Designing a nanobody against an HTH cro/C1-type domain

An isoleucine offers its greasy side chain from a helix otherwise rich in serines and lysines, with an acidic stretch nearby. This is our site on the target, an HTH cro/C1-type domain-containing protein from the Terrabacteria group. Every structure and binding effect discussed here is inferred by computation, and none is observed.

The target sequence is: MDDKEFLRKVGLKISIIRKSKKLSQEKLAEMVNSATSYIGTIERGEQNPSLILLKKISEALEVDIREFFNFVI

The starting nanobody is: QVQLQESGGGLVQAGGSLRLSCAASRSIPNLIFTNWYRQPPGMQRELVATITDSGNTHYADSVKGRFTISRDRARNTVYLQMNSLKPEDTGVYYCNAVRQASGGDEVEDYWGQGTQVTVSS

Folding the sequences together gives this model.
Amino acid sequence: MDDKEFLRKVGLKISIIRKSKKLSQEKLAEMVNSATSYIGTIERGEQNPSLILLKKISEALEVDIREFFNFVI
Amino acid sequence: QVQLQESGGGLVQAGGSLRLSCAASRSIPNLIFTNWYRQPPGMQRELVATITDSGNTHYADSVKGRFTISRDRARNTVYLQMNSLKPEDTGVYYCNAVRQASGGDEVEDYWGQGTQVTVSS
């Protein structure tokens, strides 16, 4: 799996989990002190977020960070 | 068409225990996780515990070490074991299951009707 596909899969998991928690991208961005547009680019797999940002996102979404890497295949 | 039914609520003395059950009417395809929420009197609904389809768990700080979420896949049932109950744990407890719908990032969730838990001092 190349890096672009990896980032796409991670971003998709973040989007799915965020939506399941009824959070807007704007609210998630606020919770992790980030820009709304930046959260959007992460969810589309267009950015390589830092490990620390992923940790903050997992805390805001109240899930184990491992869920972002638990791909269905 | 999936229906969730909570049971096991009731009145209990502080320090006591209760076990809540959340039974799904059928297996839920593409399940992401099952949650327990609670709504204390006069307050907003708050997340209590999560179990993912892979088995990872997460707990609100207020219940860590006292509550345990678990699953029986054969019975389509998720449990919440509540030990060392406090008056602050009083509220209506709701079961919520979330699945990935079809392709992309669409989700679908199901809610039970809730079960009352009352902890007397």

Numbering runs sequentially along each chain and follows no antibody scheme. In the starting model, the binder's CDR1 and CDR3 loops cover the target from Ser15 to Lys22, while CDR2 faces target Glu62 and Glu67. Mutations are always in the binder, and each design is made from and compared with the working design, the best so far.

Q: Is isoleucine 32 to valine, with serine 54 to asparagine, a gain or a loss for binding, in your view?

A: Seemingly neither; the prediction is a wash. In CDR1, valine keeps the nonpolar contact with target Ile16 despite being a carbon shorter. In CDR2, position 54 trades a hydrogen bond to target Glu67 for contact with target Asn70. The starting nanobody remains the working design.

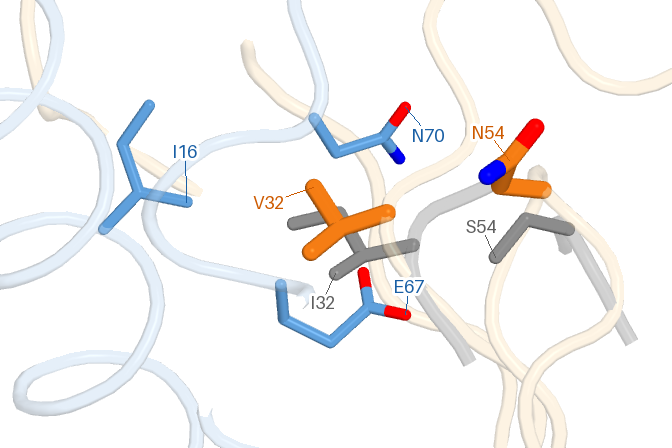
Isoleucine 32 to valine and serine 54 to asparagine near target Ile16, Glu67 and Asn70, with old side chains gray, new ones orange and target residues blue. Dashes in these pictures mark polar contacts in a single prediction; the text follows the consensus of the predictions, so the two can differ.

Q: True or false: asparagine 35 to serine, with glycine 104 to histidine, would cost the binder some binding.

A: True, binding is predicted to fall, and no reliable complex emerges. Binder Asn35 only grazes target Lys21, as Gly104 does target Leu12 and Ile16. Such faint contacts explain little, though histidine may crowd CDR3 or restrict a bend that glycine allows. We keep neither mutation.

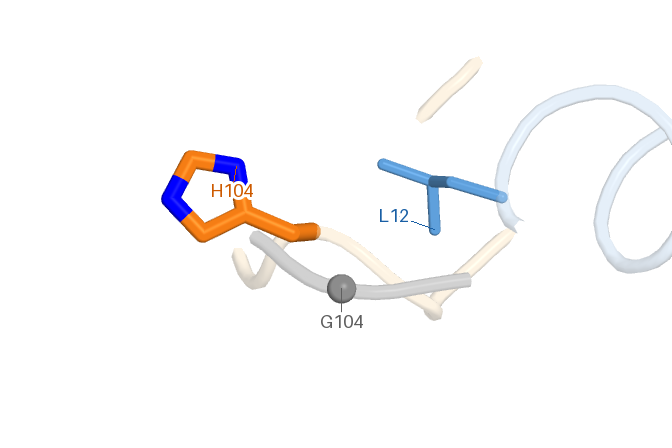
Glycine 104 to histidine near target Leu12, laid onto the earlier pose.

Q: Does phenylalanine 33 to leucine, with serine 54 to asparagine, leave affinity intact?

A: It does more: predicted affinity rises greatly, and this becomes the working design. Phe33 lies against target Ser20 and Lys21, whereas Leu33 keeps only Ser20. Asn54 gives up serine's hydrogen bond and just brushes target Glu67 and Asn70.

The gains come elsewhere. Binder Asn35 now hydrogen-bonds to the backbone of target Ser20, Thr50 settles against target Lys21, and Asn96 hydrogen-bonds to target Lys22, although Asp105 loses some packing against target Lys19. Removing the bulky ring may let these polar groups reach the end of the helix. The earlier draw with Asn54 points toward leucine as the cause, but leucine is never tested alone.

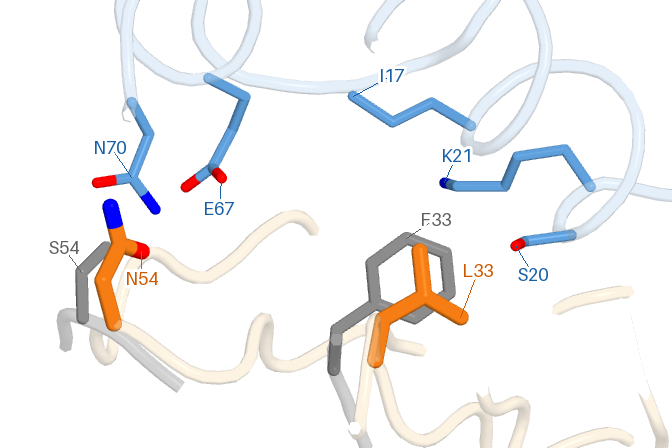
Phenylalanine 33 to leucine and serine 54 to asparagine, with target Ser20, Lys21, Glu67 and Asn70.

Q: Would you call isoleucine 32 to threonine, with asparagine 54 to valine, a gain or a loss?

A: Seemingly a large loss, with no dependable placement predicted. Threonine brings a hydroxyl to the nonpolar contact with target Ile16, while valine offers no polar group to target Glu67 and Asn70. Either mismatch could be responsible, and the working design stands.

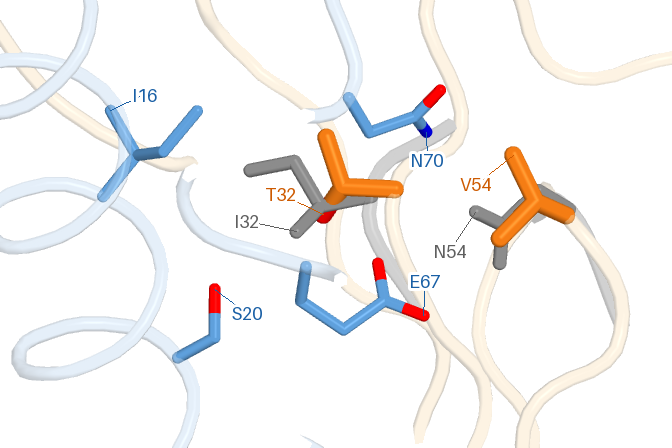
Isoleucine 32 to threonine and asparagine 54 to valine, laid onto the earlier pose near target Ile16, Glu67 and Asn70.

Q: True or false: histidine 58 to isoleucine, with asparagine 96 to glutamate, would weaken binding.

A: True, predicted binding drops sharply, and the model cannot place the binder with confidence. His58 in CDR2 rests against target Glu62, and Asn96 in CDR3 hydrogen-bonds to target Lys22. Glutamate might seem a natural partner for lysine, but it may be too long here, or isoleucine may suit the acidic neighbor poorly. Both are dropped.

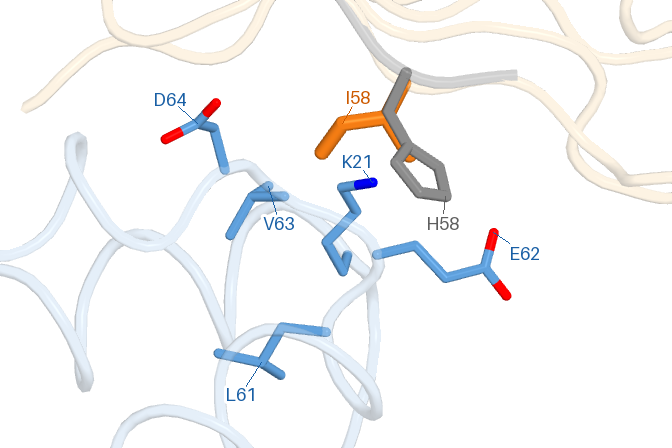
Histidine 58 to isoleucine, laid onto the earlier pose beside target Lys21, Glu62 and Asp64.

Q: Does affinity survive asparagine 35 to glycine together with aspartate 109 to serine?

A: No, predicted affinity falls steeply, with no trustworthy complex. Glycine has no side chain to bond with the backbone of target Ser20, and serine lacks the charge for Asp109's salt bridge to target Lys22. The pair probably loosens the hold on the helix end, so we discard it.

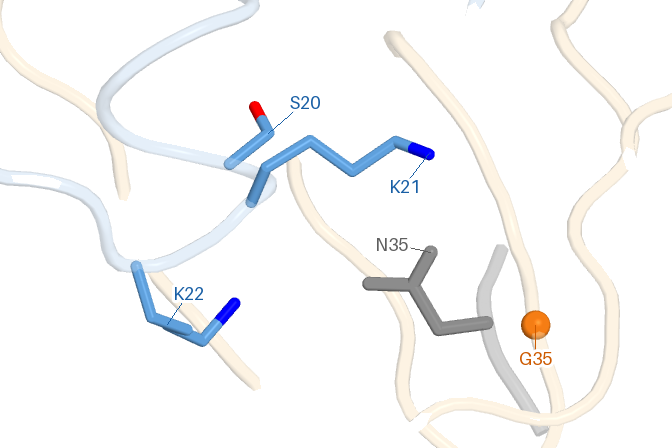
Asparagine 35 to glycine, laid onto the earlier pose near target Ser20, Lys21 and Lys22.

Q: What is your view of glycine 104 to leucine, with aspartate 105 to threonine: gain or loss?

A: A heavy predicted loss, and the binding position is uncertain. Binder Asp105 hydrogen-bonds to target Ser15 and holds target Lys19 through a salt bridge and a backbone hydrogen bond. Threonine cannot supply that charge. Leucine could in principle reach target Leu12 and Ile16, but no benefit shows in this pairing. Neither stays.

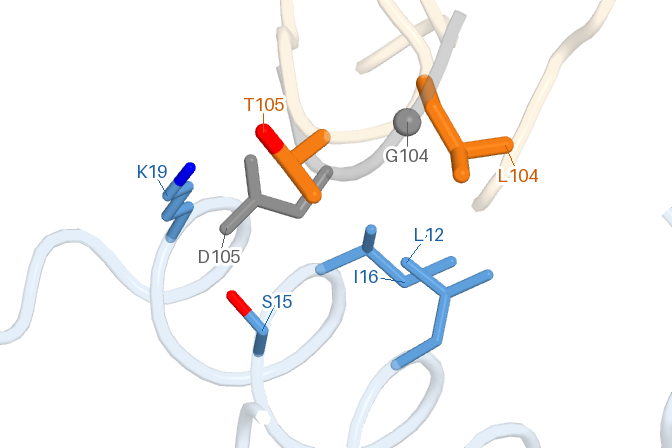
Glycine 104 to leucine and aspartate 105 to threonine, with target Leu12, Ser15, Ile16 and Lys19.

Q: True or false: asparagine 54 to lysine, with histidine 58 to phenylalanine, would cost some binding.

A: True, and the predicted cost is large, with no convincing fit. Lysine looks complementary to target Glu67, which Asn54 hardly reaches. Phenylalanine, however, sets a wholly nonpolar ring where histidine meets target Glu62, which may outweigh any attraction. The working design is unchanged.

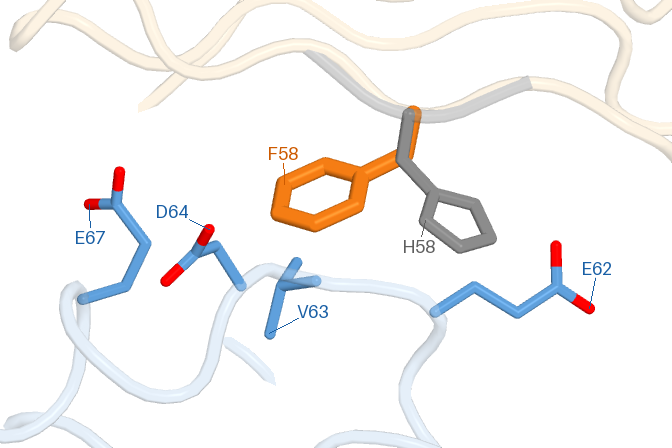
Histidine 58 to phenylalanine, laid onto the earlier pose near target Glu62, Asp64 and Glu67.

Q: Does asparagine 35 to leucine, with aspartate 109 to threonine, leave affinity intact?

A: No, computed affinity drops a long way, and no settled complex appears. Leucine has roughly asparagine's size but cannot donate its hydrogen bond to target Ser20, and threonine cannot form a salt bridge with target Lys22. These positions again change together, so we cannot apportion the loss. We set both aside.

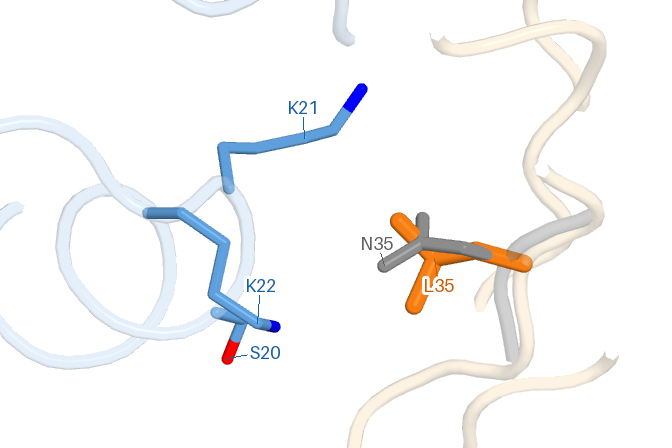
Asparagine 35 to leucine, laid onto the earlier pose beside target Ser20, Lys21 and Lys22.

Q: Is aspartate 105 to leucine, with valine 107 to isoleucine, a gain or a loss?

A: Seemingly a severe loss, with the modelled placement in doubt. Binder Val107 nestles against target Ile16 and Lys19, and isoleucine adds only a carbon. Leucine strips away the carboxylate that serves target Ser15 and Lys19, making it the likelier cause, though crowding at 107 is possible. Neither is retained.

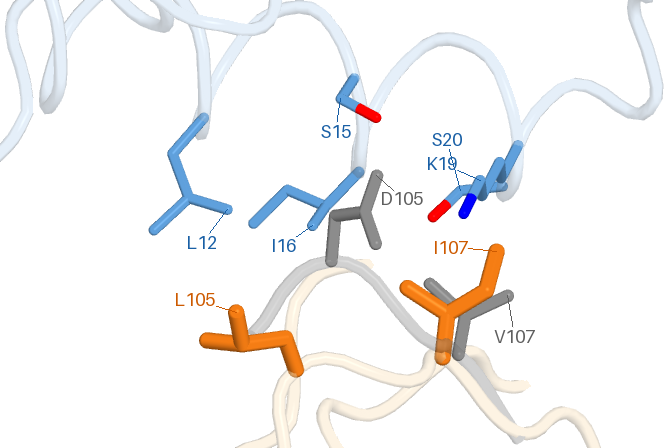
Aspartate 105 to leucine and valine 107 to isoleucine, laid onto the earlier pose near target Ser15, Ile16 and Lys19.

Q: True or false: threonine 50 to asparagine, with valine 98 to isoleucine, would reduce binding.

A: True, binding is predicted to weaken. Thr50 touches and hydrogen-bonds to target Lys21, whereas Asn50 bonds to the backbone of target Glu62. Ile98 keeps valine's contact with target Ser20.

Binder Asn56 gains a hold on target Arg66, and Asp105 regains its packing against target Lys19. But Leu33 and Asn35 let go of target Ser20, and Thr52 loses its hydrogen bond to target Glu67. The new contacts apparently do not repay the old, so the working design stands.

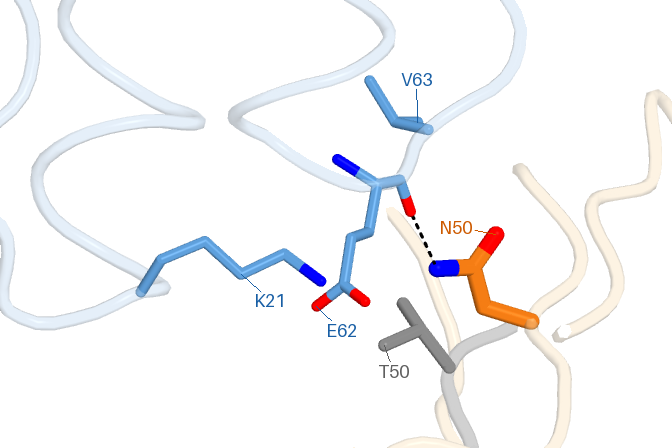
Threonine 50 to asparagine, with target Lys21, Glu62 and Val63.

Q: Is affinity preserved by histidine 58 to phenylalanine together with aspartate 105 to leucine?

A: No, expected affinity is far lower, and the model finds no secure arrangement. Nonpolar side chains replace the polar partners of target Glu62, Ser15 and Lys19. Each mutation has already appeared in a losing pair, which adds suspicion without isolating either. Both are left behind.

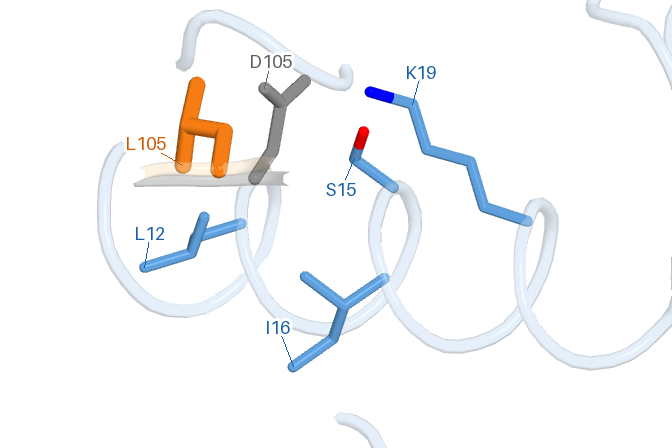
Aspartate 105 to leucine, laid onto the earlier pose beside target Ser15, Ile16 and Lys19.

Q: How would you judge threonine 52 to histidine, with histidine 58 to arginine: gain or loss?

A: A large loss by prediction, without a credible complex. Binder Thr52 fits against target Glu67 and hydrogen-bonds to it, while His58 meets target Glu62. Arginine suits an acidic patch in charge, but both replacements are bigger and may not fit. We keep the working design.

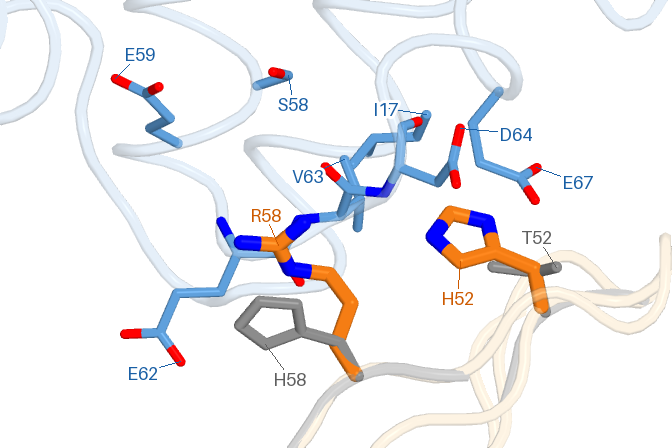
Threonine 52 to histidine and histidine 58 to arginine, laid onto the earlier pose near target Glu62, Asp64 and Glu67.

Q: True or false: asparagine 56 to glutamine, with aspartate 109 to tryptophan, would cost the binder some binding.

A: True, much of the predicted binding is lost, along with any clear placement. Binder Asn56 lies against target Asp64 and Glu67 and hydrogen-bonds to the latter, so a longer amide may overshoot. Tryptophan replaces the charged partner of target Lys22 with a bulky ring. Neither goes forward.

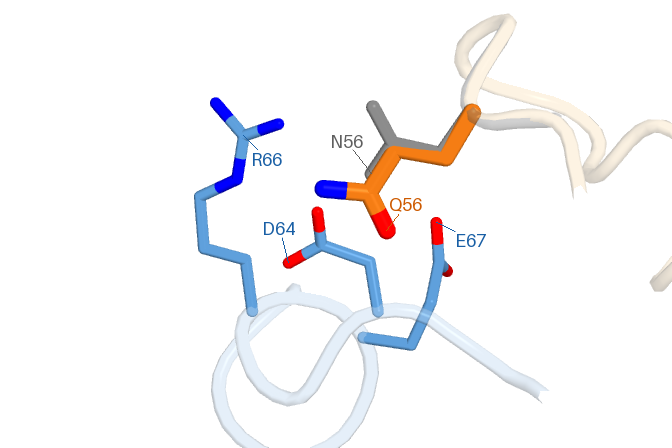
Asparagine 56 to glutamine, laid onto the earlier pose near target Asp64, Arg66 and Glu67.

Q: Does threonine 50 to serine, with asparagine 56 to valine, leave affinity intact?

A: No, modelled affinity drops markedly, and the complex is poorly defined. Serine keeps the hydroxyl but loses a methyl that may help it sit against target Lys21. Valine's side chain cannot hydrogen-bond to target Glu67. Either could matter, and we drop both.

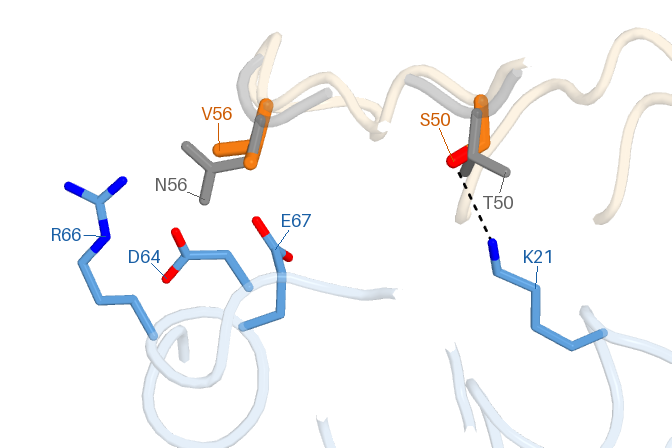
Threonine 50 to serine and asparagine 56 to valine, with target Lys21, Asp64 and Glu67.

Q: Do you expect a gain or a loss from threonine 50 to glutamate, with glycine 104 to phenylalanine?

A: Seemingly a major loss, with no firm position predicted. Glutamate could attract Thr50's partner, target Lys21, but it also brings negative charge near target Glu62. Phenylalanine adds bulk where glycine skims target Leu12 and Ile16. Repulsion and crowding are both plausible, and the working design stays.

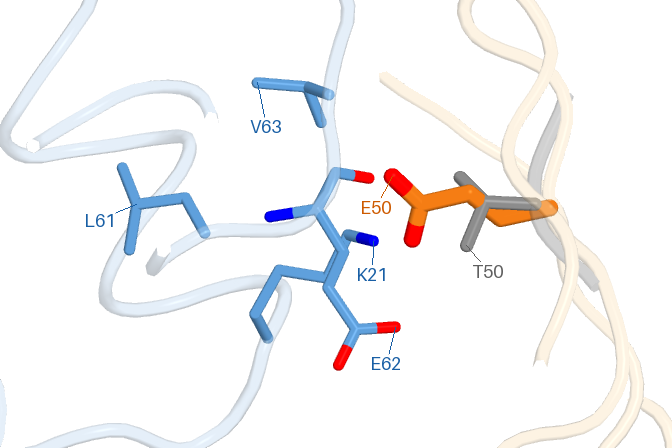
Threonine 50 to glutamate, laid onto the earlier pose near target Lys21 and Glu62.

Q: True or false: isoleucine 28 to leucine, with asparagine 54 to glycine, would weaken binding.

A: True, predicted binding is much weaker. Position 28 in CDR1 makes no consistent target contact before or after. Gly54 loses the faint touch on target Glu67 and still grazes Asn70, while binder His58 gains packing and a hydrogen bond to the backbone of target Asp64. These contacts do not explain so large a fall; altered loop shape is one possibility. We keep neither.

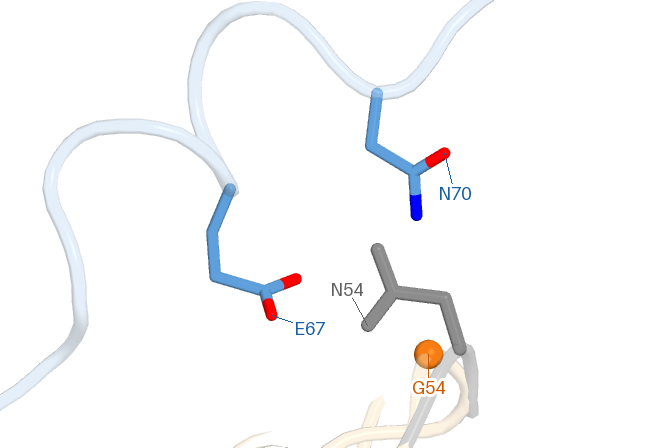
Asparagine 54 to glycine, with target Glu67 and Asn70.

Q: Does isoleucine 32 to valine, with asparagine 54 to arginine, leave affinity intact?

A: Predicted affinity actually increases, and this becomes the working design. Val32 preserves the contact with target Ile16. Arg54 lies against target Glu67 and Asn70, which asparagine only brushes. Its reach and positive charge plausibly suit that spot, although no salt bridge is modelled. Valine's part in the earlier draw suggests that arginine drives the gain, without proving it.

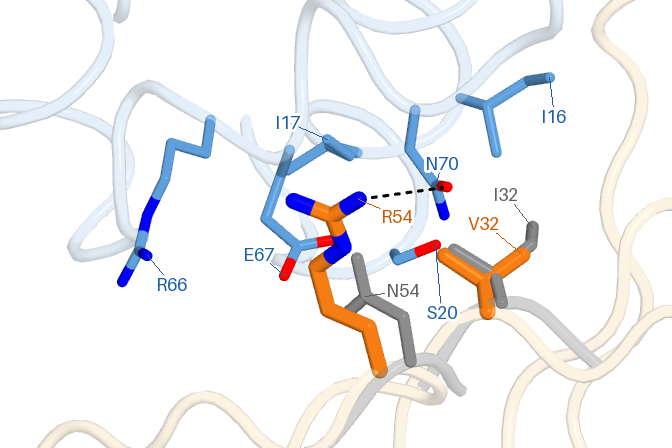
Isoleucine 32 to valine and asparagine 54 to arginine, with target Ile16, Glu67 and Asn70.

Q: Is valine 32 to serine, with arginine 54 to glutamine, a gain or a loss, in your view?

A: Seemingly a large loss, with no reliable complex predicted. Serine offers little nonpolar surface to target Ile16, echoing the earlier threonine. Glutamine is neutral and shorter than the arginine lying against target Glu67 and Asn70. Both contacts may suffer, so Val32 and Arg54 remain.

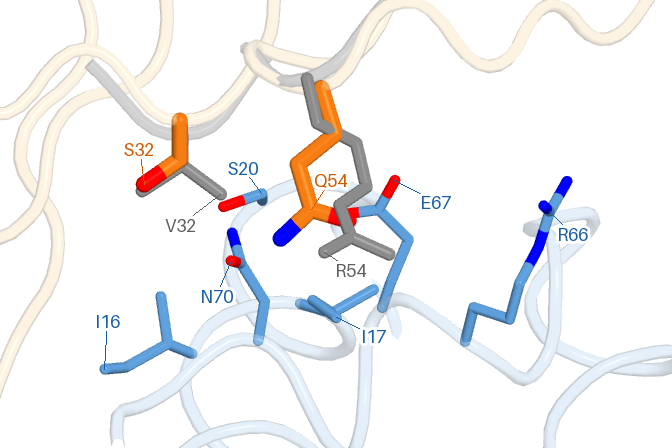
Valine 32 to serine and arginine 54 to glutamine, laid onto the earlier pose near target Ile16, Glu67 and Asn70.

The best design overall carries isoleucine 32 to valine, phenylalanine 33 to leucine and serine 54 to arginine. It is predicted to bind far better than the start, with moderate confidence in the modelled interface.

Its sequence is: QVQLQESGGGLVQAGGSLRLSCAASRSIPNLVLTNWYRQPPGMQRELVATITDRGNTHYADSVKGRFTISRDRARNTVYLQMNSLKPEDTGVYYCNAVRQASGGDEVEDYWGQGTQVTVSS

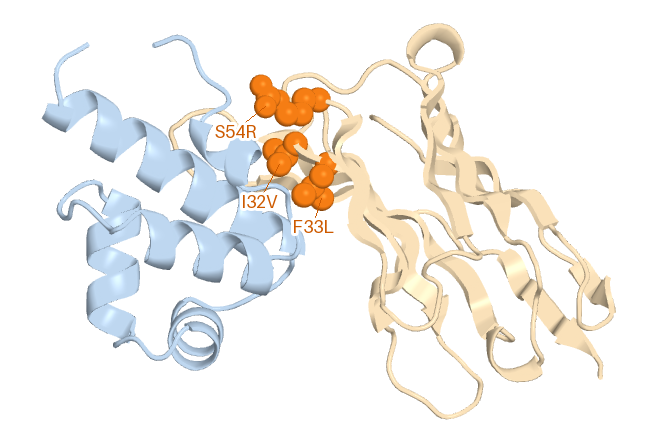
The whole final complex, with the target pale blue, the binder pale orange and side chains that differ from the start as orange spheres.

So what does this target want? Since mutations come in pairs, preferences at single positions remain inferences. Around target Ile16, the predictions favor nonpolar cover from valine or isoleucine at binder position 32, alongside Val107 and the side chain of Gln100. At target Ser20 they favor leucine over phenylalanine at 33, with Val98 nearby and Asn35 bonding to the backbone.

The target's lysines take polar or acidic partners: binder Asp105 and Glu106 for Lys19, Thr50 for Lys21, and Asn96 and Asp109 for Lys22. Across the acidic stretch, the predictions favor binder His58 against target Glu62, compact hydrogen-bond donors at 52 and 56 for target Glu67, and a long arginine at 54 reaching target Glu67 and Asn70.

They argue against a hydroxyl at binder position 32, bulk at 104, loss of the charge at 105 or 109, and greasy replacements for the polar residues of CDR2. Nor is an opposite charge enough in these models, where a side chain also seems to need a length and shape that fit.